The target is a hemerythrin-like domain-containing protein from Actinomycetes, with this sequence: MCEYCGCQSLAAIDGLTREHDAVVDLIGRVRDAHRDGRVTAMAELAREIGAVLAPHTEVEEGGLFPAMALEFPEQIAALEDEHRRIEAVLYEANGPFLNDPTWPRRLIDALGLLREHILKEQDGVFPAALAFLDPEHWEVVEEVRARVGSALPRSLP

The starting design is a 64-residue minibinder: SVEEWLFALREALNRKVARNFTPEEREEAERLYDREFEKVYRGGISTRELALAIVEILERVKNR

Structure prediction before any mutation:
């Protein structure tokens, strides 16, 4: 049981930040694969990004964003729209559309959007949440995290 | 943009202290966290450091 709001808030933000760091690394690997023309590798990496983002997005949209939307409604709505746009392109890695010659470029473009989205969260949303939210908001965030877990990617030697 | 988020945060804090602090507490808190925002704009501290400083400032002013 955490007795202090600062303990919960920092733990929650650090967990989201570690997931962001993993995604940024994977984005770089997608860009390397794209430069090399390795579309199957791009799809595998996109699926890894999706696996990290699924529980990450649940924590944000189930806990953090509802708490923030009371004071920052338009800003949160924009972030949710970006989630949907990025997810749509990532989802194509799971289907027969890998033969679509436009998909590799569309993935690179979506990952550029994701990179800027992460920056807004790291340097805008997360500092605002740390400064503004109350202990009961952080309790809800932790409840969502406990339910969905985290899917951090594995590092390869 | 990050700048839009920082502006929104500052406006939200101004509203929070106006609602919950005496006029003297509000003036002191605003003076203190406004300095921290200026440090971020000049690159002197990170946005995470800003957030932690704000929490400390509000707690200290309220608990004086």
């Amino acid at each position: 049981m955490c007795e202090y709001c600062g303990c919960q808030s920092l733990a929650a933000i650090d967990g989201l930040t570690r997931e962001h760091d993993a995604v940024v690394d994977l984005i770089g690997r997608v860009r390397d694969a794209h430069r090399d023309g390795r579309v199957t590798a791009m799809a595998e990496l996109a699926r890894e990004i999706g696996a990290v983002l699924a529980p990450h997005t649940e924590v944000e949209e189930g806990g953090l964003f509802p708490a923030m939307a009371l004071e920052f409604p338009e800003q949160i709505a924009a972030l949710e729209d970006e989630h949907r746009r990025i997810e749509a392109v990532l989802y194509e890695a799971n289907g027969p559309f890998l033969n679509d010659p436009t998909w590799p470029r569309r993935l690179i473009d979506a990952l550029g959007l994701l990179r800027e989205h992460i920056l807004k969260e790291q340097d805008g949303v997360f500092p605002a949440a740390l400064a503004f939210l109350d202990p009961e908001h952080w309790e809800v965030v932790e409840e969502v995290r406990a339910r969905v877990g985290s899917a951090l990617p594995r590092s390869l030697p | 943009s990050v700048e839009e988020w920082l502006f929104a945060l500052r406006e939200a804090l101004n509203r929070k202290v106006a609602r919950n602090f005496t006029p003297e507490e509000r003036e002191e808190a605003e003076r203190l966290y406004d300095r921290e925002f200026e440090k971020v704009y000049r690159g002197g501290i990170s946005t995470r450091e800003l957030a932690l400083a704000i929490v400390e400032i509000l707690e200290r002013v309220k608990n004086r």

The site is largely helical. Binder helix 1 lies against target M68, F72, A128 and F132, while helix 3 covers target P127, L130 and A131. Acidic target residues, including D14, E71 and D134, pair with basic binder side chains. All structures and binding effects described here are computed, not measured. Each round changes the reference, the best binder so far.

Round 1 combines L9E, R48K and A51L. Binder L9 packs against target A128 and A131, R48 forms a salt bridge with target D14, and A51 rests on target P127, L130 and A131. Predicted binding is greatly reduced, and no reliable pose emerges. Burying a charge and crowding a close contact are both plausible causes.

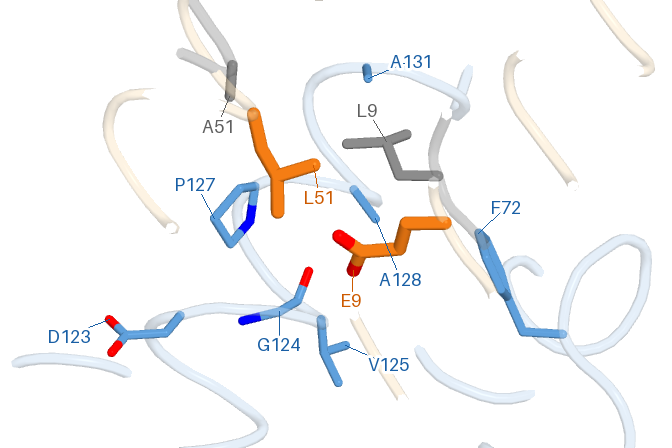
L9E and A51L near target P127, A128 and A131, with old side chains gray, new ones orange and target residues blue. Only one of the repeated predictions is pictured each time, with dashes for its possible hydrogen bonds; the text counts only contacts that most of the models share.

Round 2 tests L9E alone, replacing the leucine on target A128 and A131. It is predicted to destabilize the complex severely. The glutamate keeps only target A128, and binder A12 loses target E71. Alanines offer a carboxylate no compensation for shedding water, which probably explains the cost. This change alone could account for round 1.

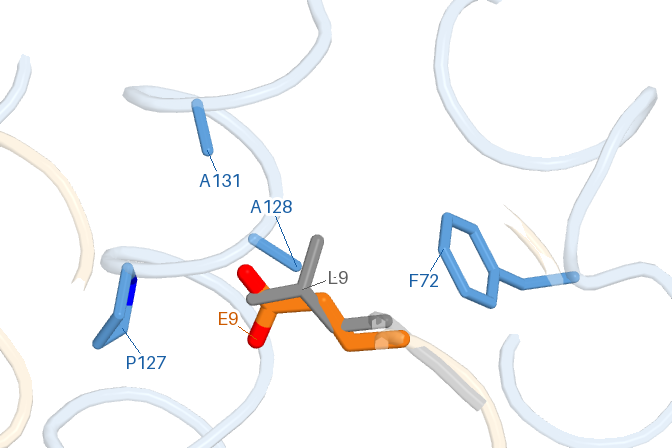
L9E beside target F72, A128 and A131.

Round 3 makes L6H in helix 1, where the leucine has no lasting target contact. Predicted binding is improved, and this design becomes the reference. The histidine hydrogen-bonds to the backbone of target D123. That bond may outweigh the accompanying losses: binder L9 leaves target A131, and K16 gives up its polar contacts with target F132 and D134.

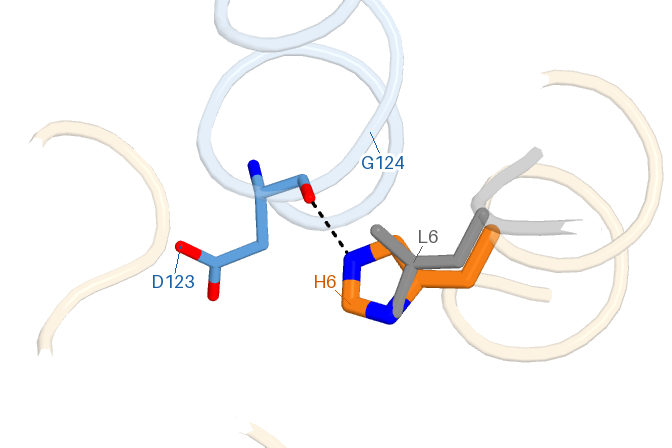
L6H beside target D123 and G124.

Round 4 pairs R26A with R48W. Binder R26, in helix 2, makes no regular target contact, while R48 pairs with target D14. The combination is expected to hurt badly. The tryptophan packs against target I13, F126, P127 and L130 and bonds to the Q122 backbone, and binder L9 and K16 recover their lost contacts. However, binder H6 and T47 lose hydrogen bonds to target D123, and W5 loses target K120. Neither change can be singled out here.

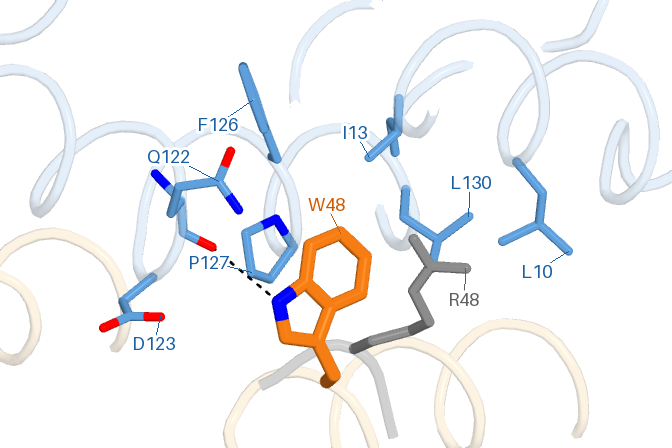
R48W among target I13, Q122, F126, P127 and L130.

Round 5 introduces E25Q at a helix 2 position off the interface. Predicted binding is essentially unchanged, so the reference stays. The glutamine also makes no contact, suggesting that this charge matters little.

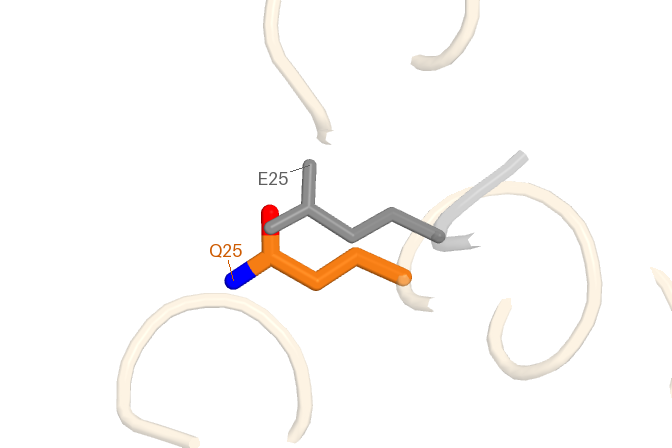
E25Q, with no target residue near enough to show.

Round 6 brings together H6M, E11K and R48W. Binder H6 bonds to the target D123 backbone, E11 is off the interface, and R48 pairs with target D14. The set is predicted to strengthen binding, and all three changes enter the reference. M6 packs on target G124, W48 covers target I13, P127 and L130, and K11 makes no contact. Binder L9 and K16 regain their original contacts, though T47 loses some contact with target D123 and V55 leaves target A131. Burying more nonpolar surface may repay the lost polar bonds, but no change earns the credit alone.

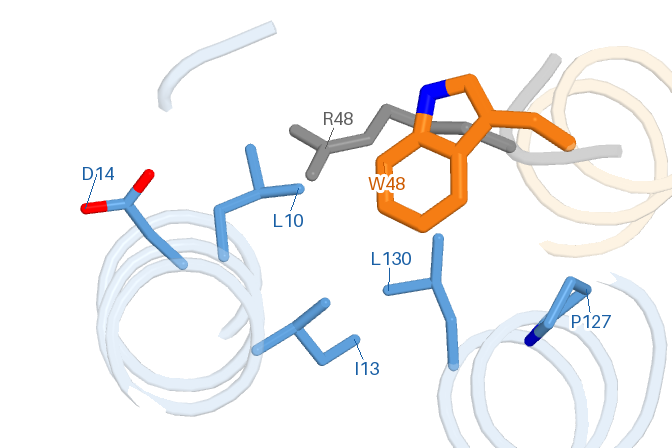
R48W near target L10, I13, D14, P127 and L130.

Round 7 changes helix 2 with R26A and E30I, neither original residue having a stable target contact. The pair is predicted to weaken binding sharply. The replacements make no contact either, yet binder W5 loses target K120, M6 loses target G124, and L9 shifts from target A131 to F132. An indirect effect through the binder's fold is possible. R26A, shared with round 4, is a suspect, although it is never tested alone.

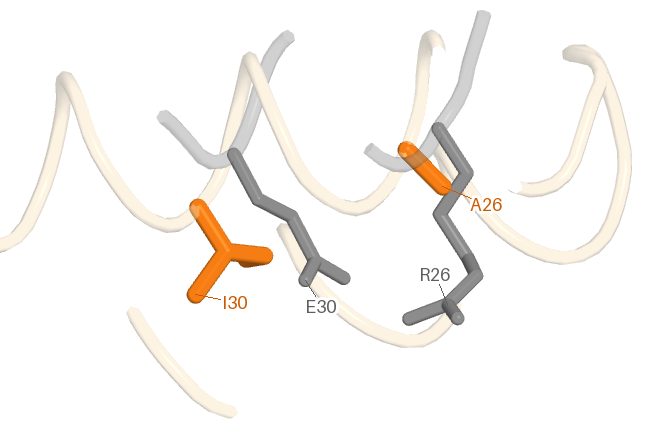
R26A and E30I, with no target residue within drawing range.

In round 8, V2A shortens a side chain resting on target D123. The change is predicted to be neutral and is not kept. Alanine preserves the contact, and binder M6 additionally reaches target A128, so the valine's extra bulk appears dispensable.

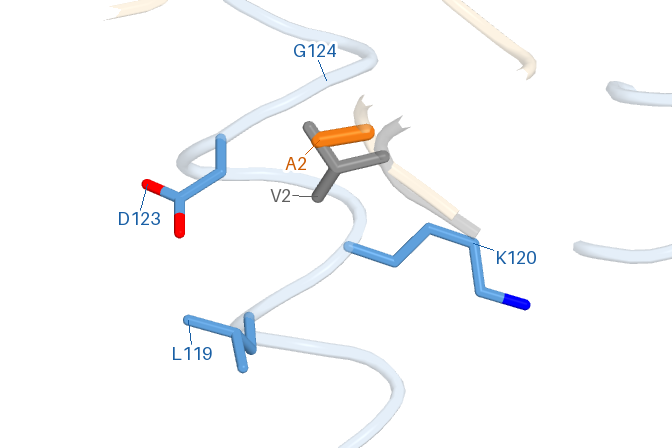
V2A near target L119, K120, D123 and G124.

Round 9 introduces L13F, R19Y and E59Y. Binder L13 grazes target A131 and F132, R19 forms a salt bridge with target E71, and E59 has no persistent partner. Together they are predicted to be strongly deleterious, leaving no dependable pose. The lost salt bridge or crowding by the new rings could be responsible.

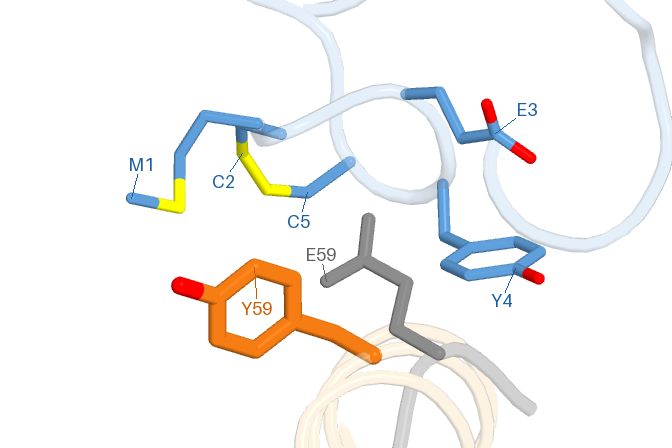
E59Y near target M1 through C5.

Round 10 makes F7V and N20L, both in helix 1 but off the interface. The pair is expected neither to help nor to hurt, and the reference stands. Neither replacement engages the target, which probably explains the tolerance.

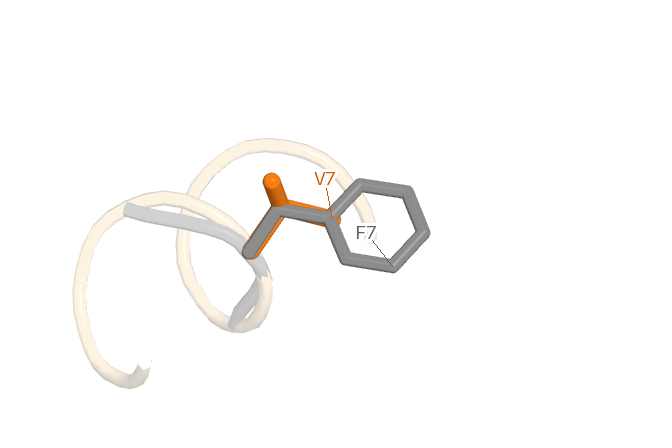
F7V, with no target residue close enough to appear.

Round 11 combines A8R, A12K and T47A. Both binder alanines pack on target F72, with A12 also touching target F132; T47 bonds to the target D123 backbone and rests on P127. Predicted binding falls steeply, and the complex cannot be modelled with confidence. Long, charged side chains probably fit poorly where methyl groups meet aromatic rings, though the lost threonine may contribute.

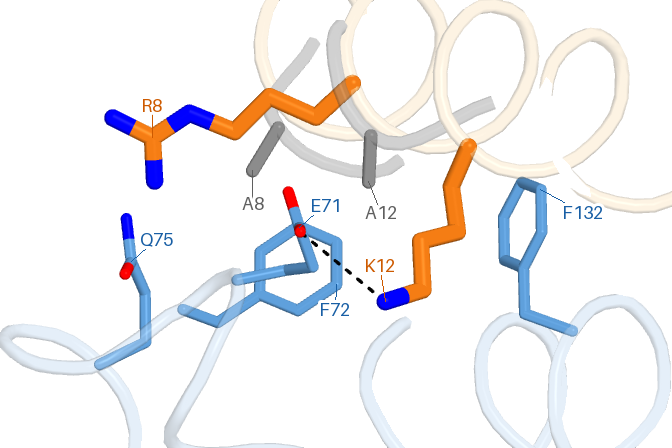
A12K and A8R near target E71, F72, Q75 and F132.

Round 12 makes W5Q, W48I and I54K. Binder W5 nestles among target M68, F72, I76, L79, V125 and their neighbors, W48 covers target I13, P127 and L130, and I54 touches target A131. The changes are predicted to destabilize the complex greatly, and no trustworthy pose results. Removing both large rings while adding a charge at a nonpolar contact likely strips away much of the hydrophobic interface.

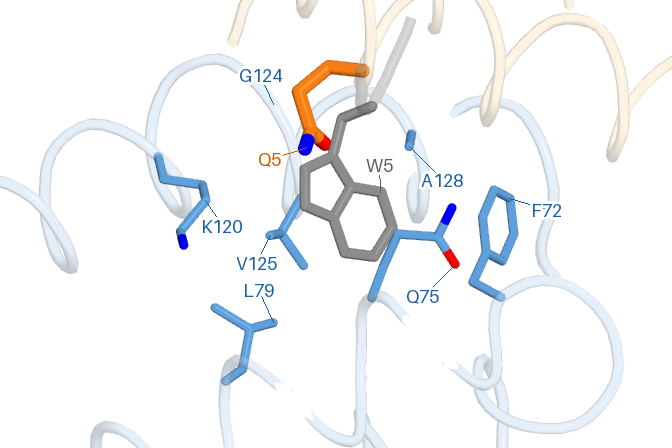
W5Q, overlaid on the earlier design's pose, among target F72, Q75, L79, G124 and V125.

Round 13 tries K16Y, A51L and L58K. Binder K16 packs on target F132, bonds to its backbone and pairs with target D134. A51 sits on target P127 and L130, and L58 brushes target A131. The set is expected to hurt considerably, and its placement is uncertain. Tyrosine cannot form the salt bridge, and leucine may be too large at 51, but these explanations remain unseparated.

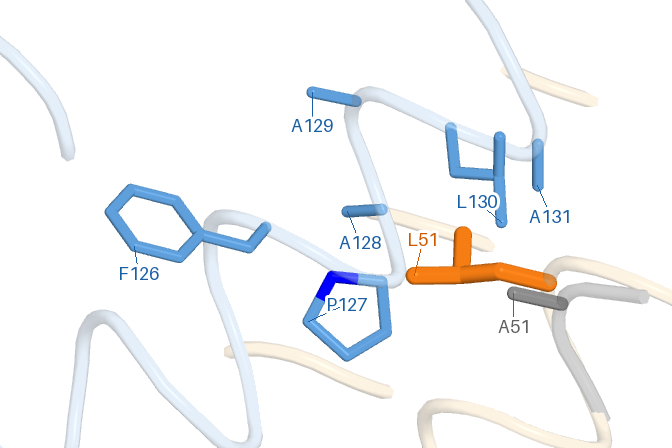
A51L, overlaid on the earlier design's pose, against target P127, L130 and A131.

Round 14 pairs I54R with E59R. Binder I54 packs on target A131, whereas E59 lacks a regular contact. Predicted binding is much reduced, with no credible pose. As in round 12, position 54 receives a charge, which may suit neither the target's alanine nor the binder's own packing.

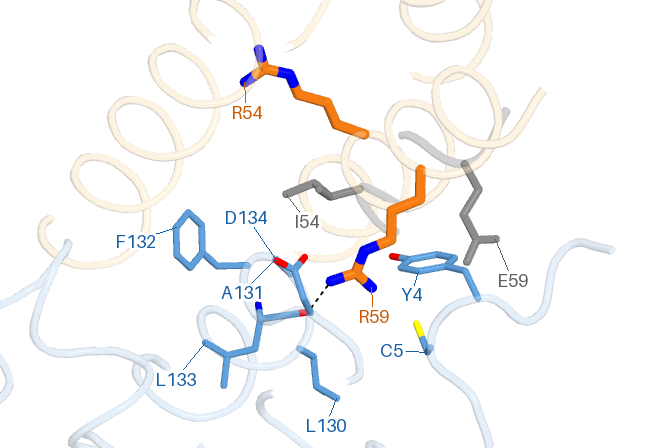
E59R and I54R near target Y4, C5, L130, A131 and D134.

Round 15 makes V40Y and L52F. Binder V40, in helix 2, is off the interface, while L52 touches target L130. The pair is predicted to stabilize the complex and becomes the reference. F52 keeps target L130 and extends to L10; Y40 makes no contact. Binder V2, M6 and T47 gain packing on target G124, A128 and D123, respectively, while W5 loses target A128. The phenylalanine's reach across two leucines is a plausible cause, though an indirect contribution from Y40 remains possible.

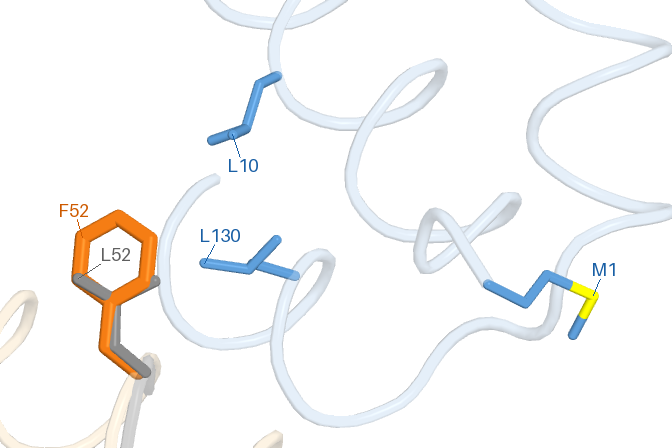
L52F near target M1, L10 and L130.

Round 16 combines M6I, T47A and W48G. Binder M6 packs on target G124 and A128, and T47 touches target D123 and P127, bonding to the D123 backbone. W48 spans target I13, F126, P127 and L130 and bonds to the Q122 backbone. The set is predicted to weaken binding greatly. I6 only skims target D123 and G124, A47 keeps its packing without the hydrogen bond, and G48 scarcely reaches target P127. The vacated nonpolar surface is a likely cost, and glycine may also loosen helix 3.

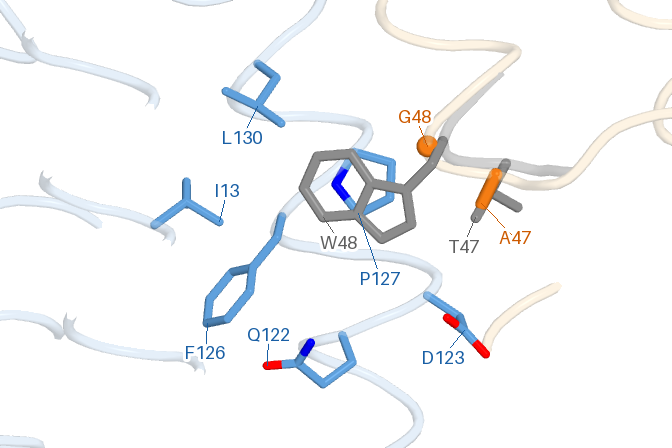
W48G and T47A near target I13, Q122, D123, F126, P127 and L130.

The best design comes from round 15 and differs from the start by L6M, E11K, V40Y, R48W and L52F. Its interface is confidently modelled, and its predicted binding is greatly improved over the start: SVEEWMFALRKALNRKVARNFTPEEREEAERLYDREFEKYYRGGISTWELAFAIVEILERVKNR

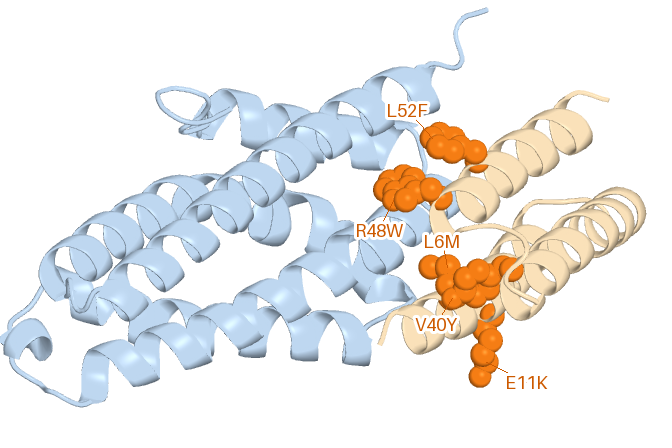
The final complex, with the target pale blue, the binder pale orange and changed side chains as orange spheres.

For this target, the predictions favor a hydrophobic interface with polar edges. On binder helix 1, they favor tryptophan at 5 among target M68, F72 and V125, methionine at 6 over target G124, leucine at 9 against target A128 and A131, and alanines at 8 and 12 beside target F72. On helix 3, they favor aromatic residues at 48 and 52 around target L10, I13 and L130, alanine at 51 over target P127, and nonpolar residues at 54 and 55. At the edges, the favored design pairs binder R15 and R19 with target E71 and binder K16 with target D134, while binder T47 bonds to the target D123 backbone.

The clearest thing to avoid is glutamate at binder position 9. On evidence from combined changes only, the predictions also disfavor charges at 8, 12 and 54, leucine at 51, removing either interface tryptophan, and replacing binder R26 with alanine, even though it lies off the interface.